# Fitting a helical minibinder to a bacterial phosphohydrolase

This site on a phosphohydrolase from Pseudomonadota poses a problem of mixed chemistry. Its helices present leucine, valine, methionine and alanine among arginine, glutamate and glutamine, so a binder must cover greasy patches without stranding the polar groups beside them.

Target sequence: MPDIEETKEWVGLLHAGQVDKTGAPYITHVMGVYERLCRLFPEAGIDVRLAALLHDTVEDCDISPDDLRARGYSENTIAIVEAVTIDPSDGFTYQQRMENLAATGPLAAVQVKVCDLMDNSDPVRLAKLPPERAQSLAKRYQRALEVMRKRLSRG

Starting binder: SDSERQRELVLQAIDAPIEVLKAFQAAVDAEKGLEAIRDEIERLRSLMRQAGELADKMRRKAQ

Folding the sequences together gives this model.
């Protein structure tokens, strides 16, 4: 099974040249999500921490769940990644996907998604976008965070 | 309990970006340019950072 450092190196290669909506290197977002997870959920096991690093690989990098399996990741890591991966063909809106994840998703997937949303909610990053787009994303992320917060408040 | 305190600290850490996003939207609704609200954005970002640092310090003391 790949360890944290091996996984950091690999996702750095997979996301090489990828930029976020503001033109910044995408690996900065990936590492920010991982670092937030470790700080907010220090009891999260290795599988959850690996999933935070891998969370956009299936969505963005032409990586399948079988590719993760072949690399030696556990079924639990793969399940968390799948739970946070958006399937655009499922017919749900973004907010419905967040509500579904909060209602029925594994706790670990909610933890990863919260960290993903918090990193996306950096006001300096949002301020680099055109105002109409920045406001739309801010509203989207606010609503999603509120739903995840409610799930985490249930104990 | 320690579990309830840990959950409370996590929820507080999530509340900071929610508050930031609401203030961001309000500033855009008031037709202020994003450049004009830069200082408010930096102030809110600093509050998010301070909340996270306090949570880390409290977790280390509990160990």
């Amino acid at each position: 099974m790949p360890d944290i450092e091996e996984t950091k190196e690999w996702v750095g290669l997979l996301h090489a040249g990828q930029v976020d909506k503001t033109g910044a290197p995408y690996i900065t977002h990936v590492m920010g999500v991982y670092e937030r997870l470790c700080r907010l959920f220090p009891e999260a096991g290795i599988d959850v921490r690996l999933a935070a690093l891998l969370h956009d690989t299936v969505e963005d990098c032409d990586i399948s769940p079988d590719d993760l399996r072949a690399r030696g990741y556990s079924e639990n890591t793969i399940a968390i990644v799948e739970a946070v991966t958006i399937d655009p063909s499922d017919g749900f809106t973004y907010q419905q996907r967040m509500e579904n994840l909060a209602a029925t998703g594994p706790l670990a997937a909610v933890q990863v998604k919260v960290c993903d949303l918090m990193d996306n909610s950096d006001p300096v990053r949002l301020a680099k976008l055109p105002p109409e787009r920045a406001q739309s994303l801010a509203k989207r992320y606010q609503r999603a965070l509120e739903v995840m917060r409610k799930r985490l408040s249930r104990g | 309990s320690d579990s309830e305190r840990q959950r409370e600290l996590v929820l507080q850490a999530i509340d900071a970006p929610i508050e930031v996003l609401k203030a961001f939207q309000a500033a855009v609704d008031a037709e202020k340019g994003l450049e004009a609200i830069r200082d408010e954005i930096e102030r809110l970002r600093s509050l998010m950072r301070q909340a996270g640092e306090l949570a880390d310090k409290m977790r280390r003391k509990a160990q």

The binder has 63 residues in two helices, with the first supplying most of the starting interface. Every structure here is computed, and every verdict on binding comes from a prediction, not a measurement.

## 1. Leu21→Tyr

With Leu21→Tyr, the variant ranks far worse than the starting design. Binder Leu21 nestles among target Ser121, Ala138, Tyr141 and Gln142, whereas the tyrosine variant has no reliable pose. A rigid, hydroxyl-tipped ring may be too large for that space.

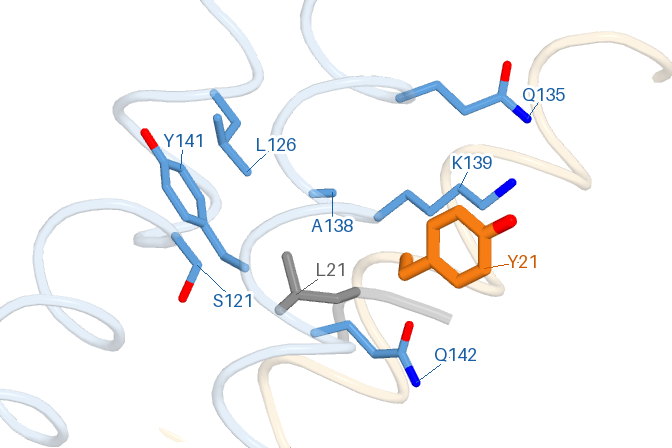
Leu21→Tyr near target Ser121, Ala138, Tyr141 and Gln142, with the old side chain gray, the new one orange and target residues blue. Dashes in these pictures mark polar contacts in a single prediction; some don't hold up in repeat predictions, and the text doesn't count them.

## 2. Phe24→Val

Phe24→Val leaves the ranking about level, and phenylalanine stays. The ring lies against target Leu126, Ala127 and Ala134, while the shorter valine reaches only Ala138. New contacts from binder Gln6 and Val10 may compensate, although binder Arg45 loses its salt bridge to target Asp122.

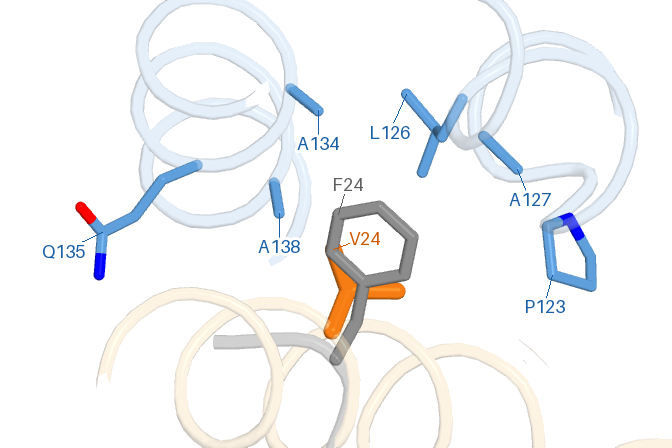
Phe24→Val beside target Leu126, Ala127, Ala134 and Ala138.

## 3. Leu34→Phe

Leu34→Phe makes binding more likely, by the model, and gives a new best design so far. Either side chain, on the second helix, touches target Ala127, so the local contacts explain little.

Elsewhere, binder Ser3 gains a hydrogen bond to target Glu43, and binder Gln6 bonds to the backbone of target Arg39, while binder Arg45 leaves the interface. The binder may be settling a little differently.

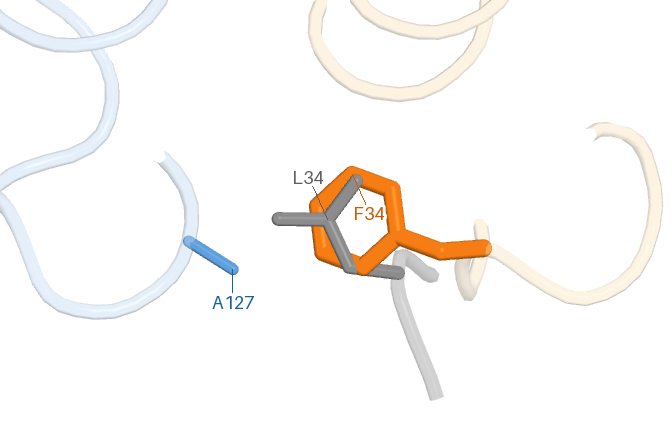
Leu34→Phe beside target Ala127, with the old binder laid onto the new pose.

## 4. Val10→Leu and Ile14→Lys

Together, Val10→Leu and Ile14→Lys rank far worse than the best design so far. Binder Val10 rests on target Leu40 and Phe41, and binder Ile14 on target Val114 and Arg149. After the substitutions, no dependable pose emerges. A positive lysine between a valine and an arginine is a plausible culprit, but the bulkier leucine could also contribute.

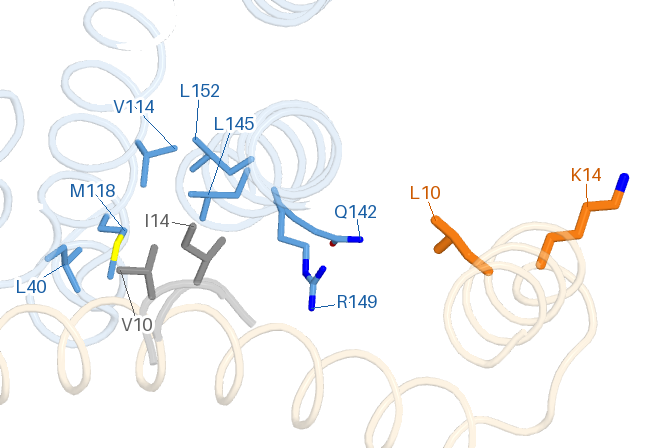
Val10→Leu and Ile14→Lys near target Leu40, Val114 and Arg149, with the variant laid onto the earlier design's pose.

## 5. Arg7→Ser and Ala55→Ile

The variant carrying Arg7→Ser and Ala55→Ile is less likely to bind, by the model. Binder Arg7 hydrogen-bonds to the backbone of target Ser153, whereas serine makes no lasting contact. On the second helix, Ile55 keeps alanine's contact with target Pro42 but trades Arg39 for Leu40. Binder Ser3 and Gln6 also lose their hydrogen bonds, and either substitution could be responsible.

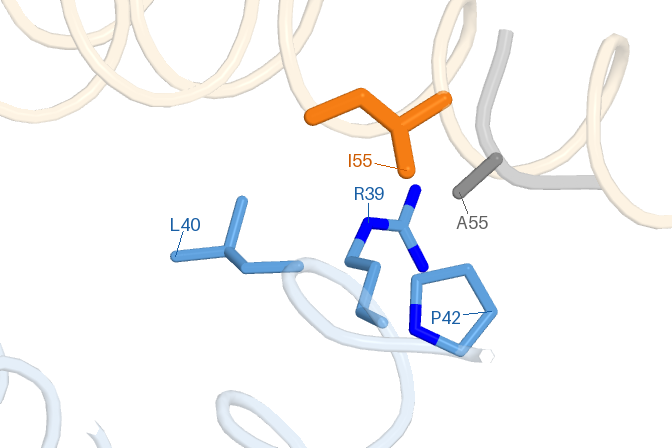
Ala55→Ile near target Arg39, Leu40 and Pro42, with the old binder laid onto the new pose.

## 6. Arg38→Ser

Arg38→Ser ranks better and joins Phe34 in the best design so far. Neither residue at this second-helix position touches the target consistently, though binder Met48 now meets target Met118. Any benefit is presumably indirect, perhaps through helix packing or the removal of a positive charge.

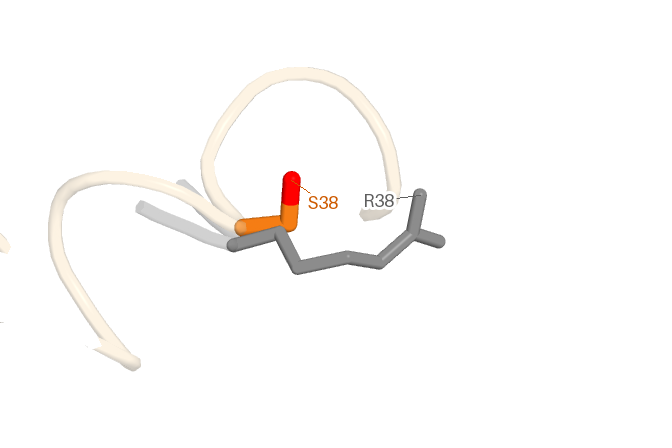
Arg38→Ser, with no target residue close enough to be drawn.

## 7. Val10→Tyr and Ile18→Tyr

By the model, Val10→Tyr with Ile18→Tyr is much less likely to bind. Binder Val10 covers target Leu40 and Phe41, and binder Ile18 lies along target Leu145 and Glu146. With both tyrosines, the variant cannot be placed with confidence. Large rings on the contact face could hold the helix away from the target, though their separate effects are unknown.

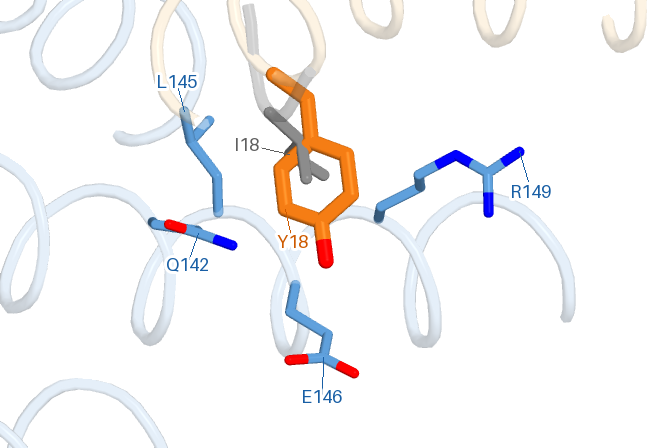
Ile18→Tyr near target Gln142, Leu145, Glu146 and Arg149.

## 8. Val10→Ala and Ile18→Phe

Combining Val10→Ala and Ile18→Phe gives a far worse ranking. Ala10 still touches target Leu40 but no longer reaches Phe41. Phe18 keeps isoleucine's partners and adds target Gln142, while binder Lys22 loses that same glutamine. An underfilled patch at position 10, crowding at 18, or both could account for the drop.

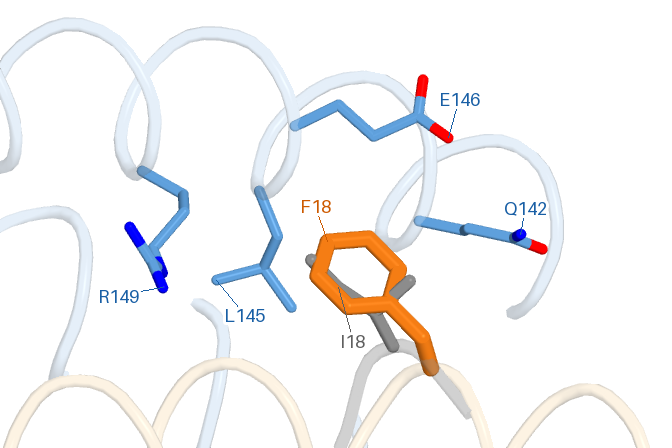
Ile18→Phe among target Gln142, Leu145, Glu146 and Arg149.

## 9. Leu21→Tyr and Ala55→Phe

Leu21→Tyr, paired with Ala55→Phe, ranks far below the best design so far. Tyr21 gives up leucine's contacts with target Ser121, Tyr141 and Gln142, lying against Gln135, Ala138 and Lys139 instead. Phe55 keeps target Pro42 but loses Arg39. Given the first variant, the displaced tyrosine could explain the result alone.

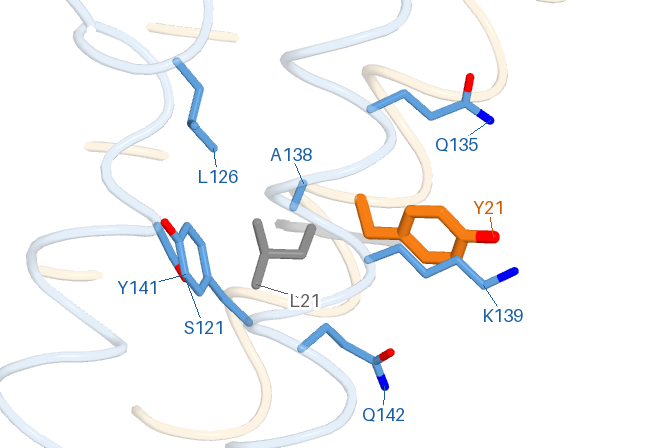
Leu21→Tyr near target Ser121, Gln135, Ala138, Lys139 and Tyr141.

## 10. Leu21→Phe

On its own, Leu21→Phe ranks worse. The ring keeps target Ala138 and Gln142, but exchanges Ser121 and Tyr141 for Gln135 and Lys139. Nearby, binder Ile18 loses target Leu145 and binder Phe24 loses target Leu126. Even without a hydroxyl, an aromatic ring seems to fit leucine's recess poorly.

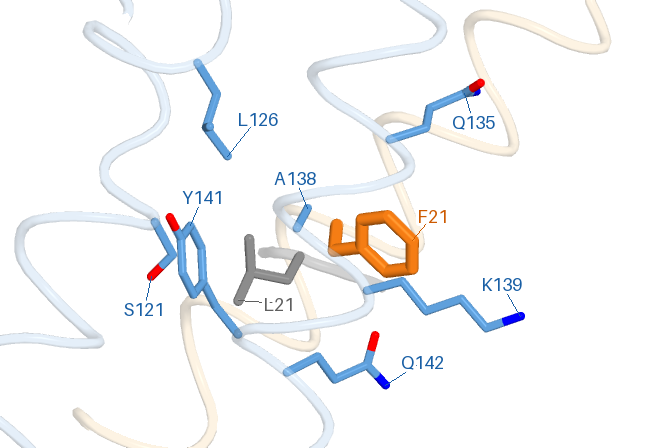
Leu21→Phe near target Ser121, Gln135, Ala138, Lys139, Tyr141 and Gln142.

## 11. Leu21→Gln

The model finds binding far less likely with Leu21→Gln. Leucine's seat between target Ala138 and Tyr141 gives way to an uncertain pose. Glutamine is close to leucine in size, which suggests that polarity matters too: burying an amide is costly unless hydrogen-bond partners replace its water.

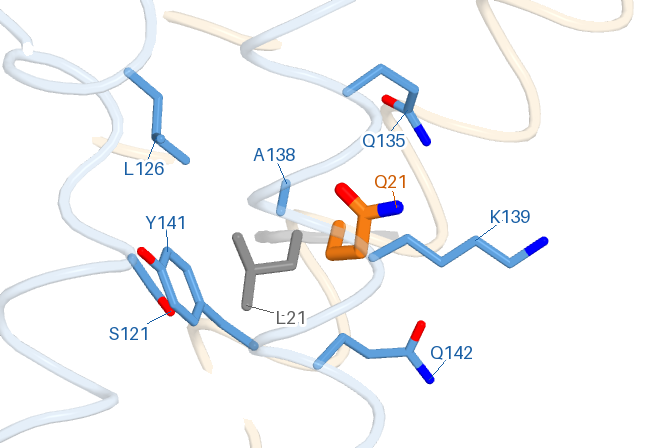
Leu21→Gln near target Ser121, Ala138, Tyr141 and Gln142.

## 12. Ser3→Thr

Ser3→Thr makes no real difference to the ranking, so serine is kept. Its hydrogen bond to target Glu43 fades to a glancing contact with threonine, and binder Gln6 loses its bond to the backbone of target Arg39. These bonds at the edge of the interface appear to count for little on their own.

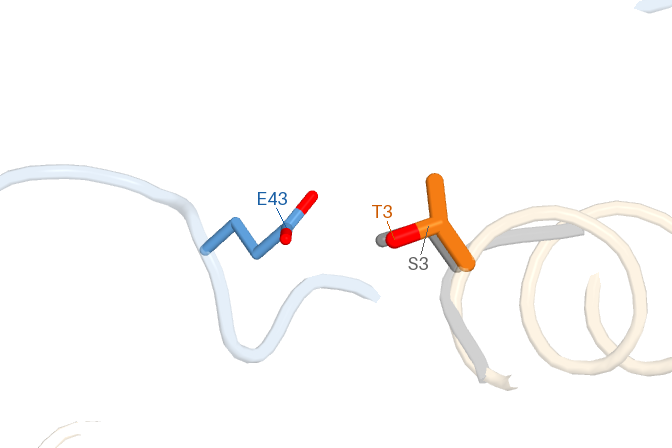
Ser3→Thr beside target Glu43.

## 13. Arg7→Lys and Phe34→Met

With Arg7→Lys and Phe34→Met, the variant ranks far worse. Arginine hydrogen-bonds to the backbone of target Leu152 and Ser153, while lysine holds only Ser153. Methionine, like phenylalanine, touches target Ala127. Binder Ser3 and Gln6 lose their hydrogen bonds, and binder Arg45 returns to target Pro123 and Val124. That hints at a shifted pose, but does not clearly explain so large a fall.

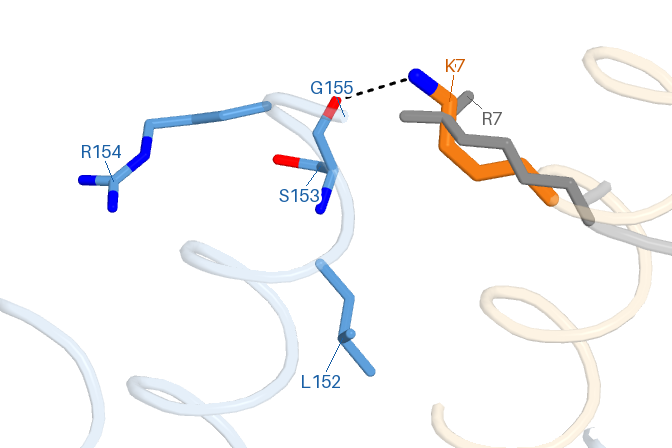
Arg7→Lys near target Leu152, Ser153, Arg154 and Gly155.

## 14. Phe24→Leu

Phe24→Leu lowers the modelled likelihood of binding. Leucine retains target Leu126 and Ala134 but loses Ala127 and Ala138, while binder Val28 picks up target Pro131. Thinner coverage of this nonpolar patch may be the cost. However, the smaller valine was neutral in the starting design, so size alone is no explanation, and the surrounding pose may matter.

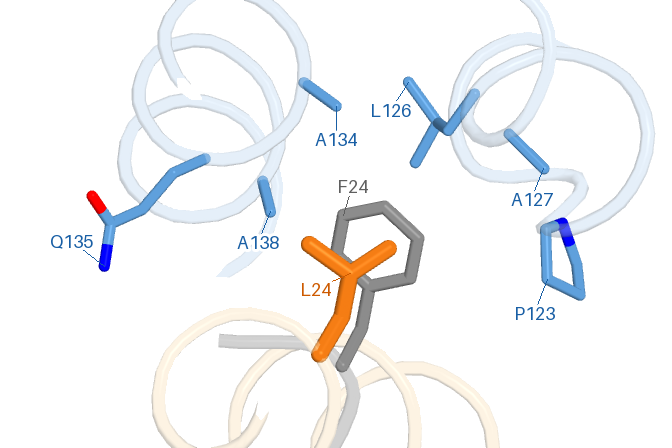
Phe24→Leu beside target Leu126, Ala127, Ala134 and Ala138.

## 15. Leu21→Asp

Leu21→Asp brings a far worse ranking. Where leucine fits among target Ser121, Ala138, Tyr141 and Gln142, aspartate leaves the model without a credible pose. Its branched shape resembles leucine's, but a carboxylate is expensive to strip of water. With the rings and glutamine, this points to a need for both compact shape and nonpolar character.

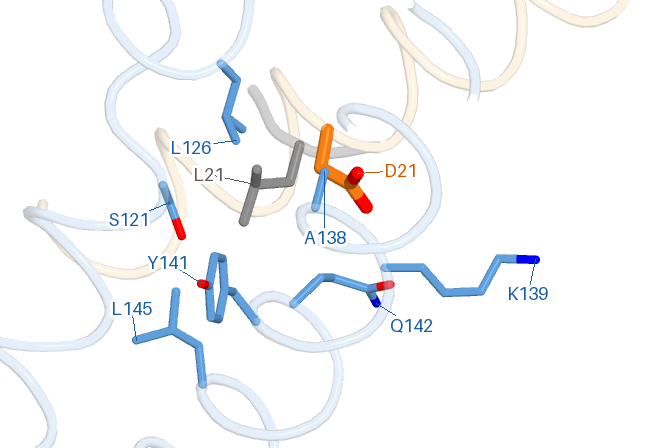
Leu21→Asp near target Ser121, Ala138, Tyr141 and Gln142.

## 16. Gln25→Leu

Swapping in Gln25→Leu makes the design much less likely to bind, by the model. Leucine preserves the packing against target Gln135, Ala138 and Lys139, but cannot make glutamine's hydrogen bond to target Gln142. A backbone bond to target Gln135 also disappears, as do the bonds from binder Ser3 and Gln6. One helical turn from Leu21, the target seems to prefer a polar partner.

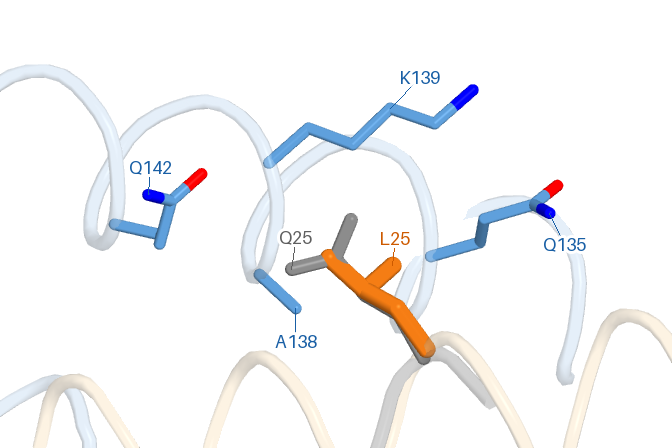
Gln25→Leu among target Gln135, Ala138, Lys139 and Gln142.

## 17. Arg7→His and Phe34→Leu

Arg7→His with Phe34→Leu ranks better than the best design so far, and both substitutions are kept. Histidine only grazes target Leu152, giving up arginine's backbone hydrogen bonds. The restored Leu34 reaches target Pro123 and Val124 as well as Ala127, and binder Phe24 gains Pro123.

Broader nonpolar packing may outweigh the lost bonds, which include binder Gln25's backbone bond to target Gln135. Neither substitution can take sole credit, especially as phenylalanine outranked leucine at position 34 in the starting design.

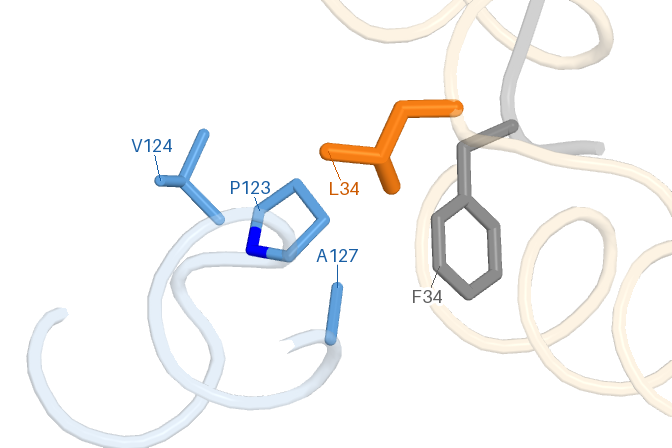
Phe34→Leu beside target Pro123, Val124 and Ala127.

## What this target wants from a binder

The last variant is the best overall. It has a confidently predicted interface and ranks far better than the start, from which it differs only by Arg7→His and Arg38→Ser.

Final binder: SDSERQHELVLQAIDAPIEVLKAFQAAVDAEKGLEAISDEIERLRSLMRQAGELADKMRRKAQ

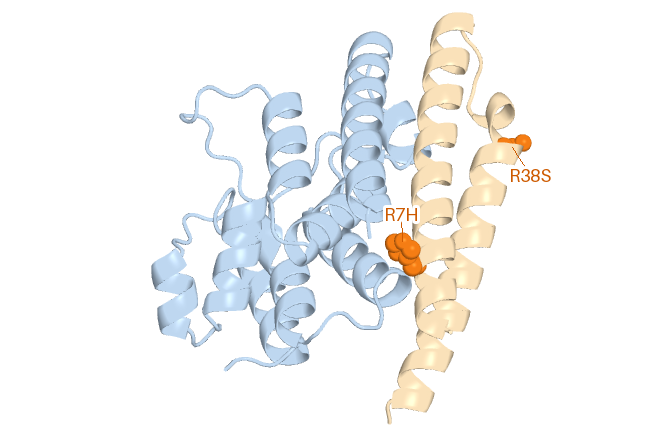
The final complex, with the target pale blue, the binder pale orange and the side chains that differ from the start as orange spheres.

The predictions favor a first helix with a nonpolar stripe of well-matched side chains. The clearest preference is for binder Leu21 against target Ala138 and Tyr141, where aromatic, amide and acidic replacements all rank worse. Binder Val10, Ile14 and Ile18 continue the stripe over target Phe41, Val114 and Leu145. Keeping them medium-sized and aliphatic looks safest, although they were only changed in pairs.

Around the target's Pro123 to Ala127 patch, the model favors nonpolar cover from binder Phe24 and Leu34, with the choice at 34 apparently depending on the rest of the design. At binder position 25 it favors glutamine, which can hydrogen-bond to target Gln142. Binder Asp15 also keeps a salt bridge to target Arg149, though its value is untested.

At the margins, the predictions accept serine or threonine at binder position 3, accommodate histidine at 7 and prefer serine to arginine at 38. They argue against forcing rings or charges into the aliphatic stripe, and against trading the amide at 25 for a hydrocarbon.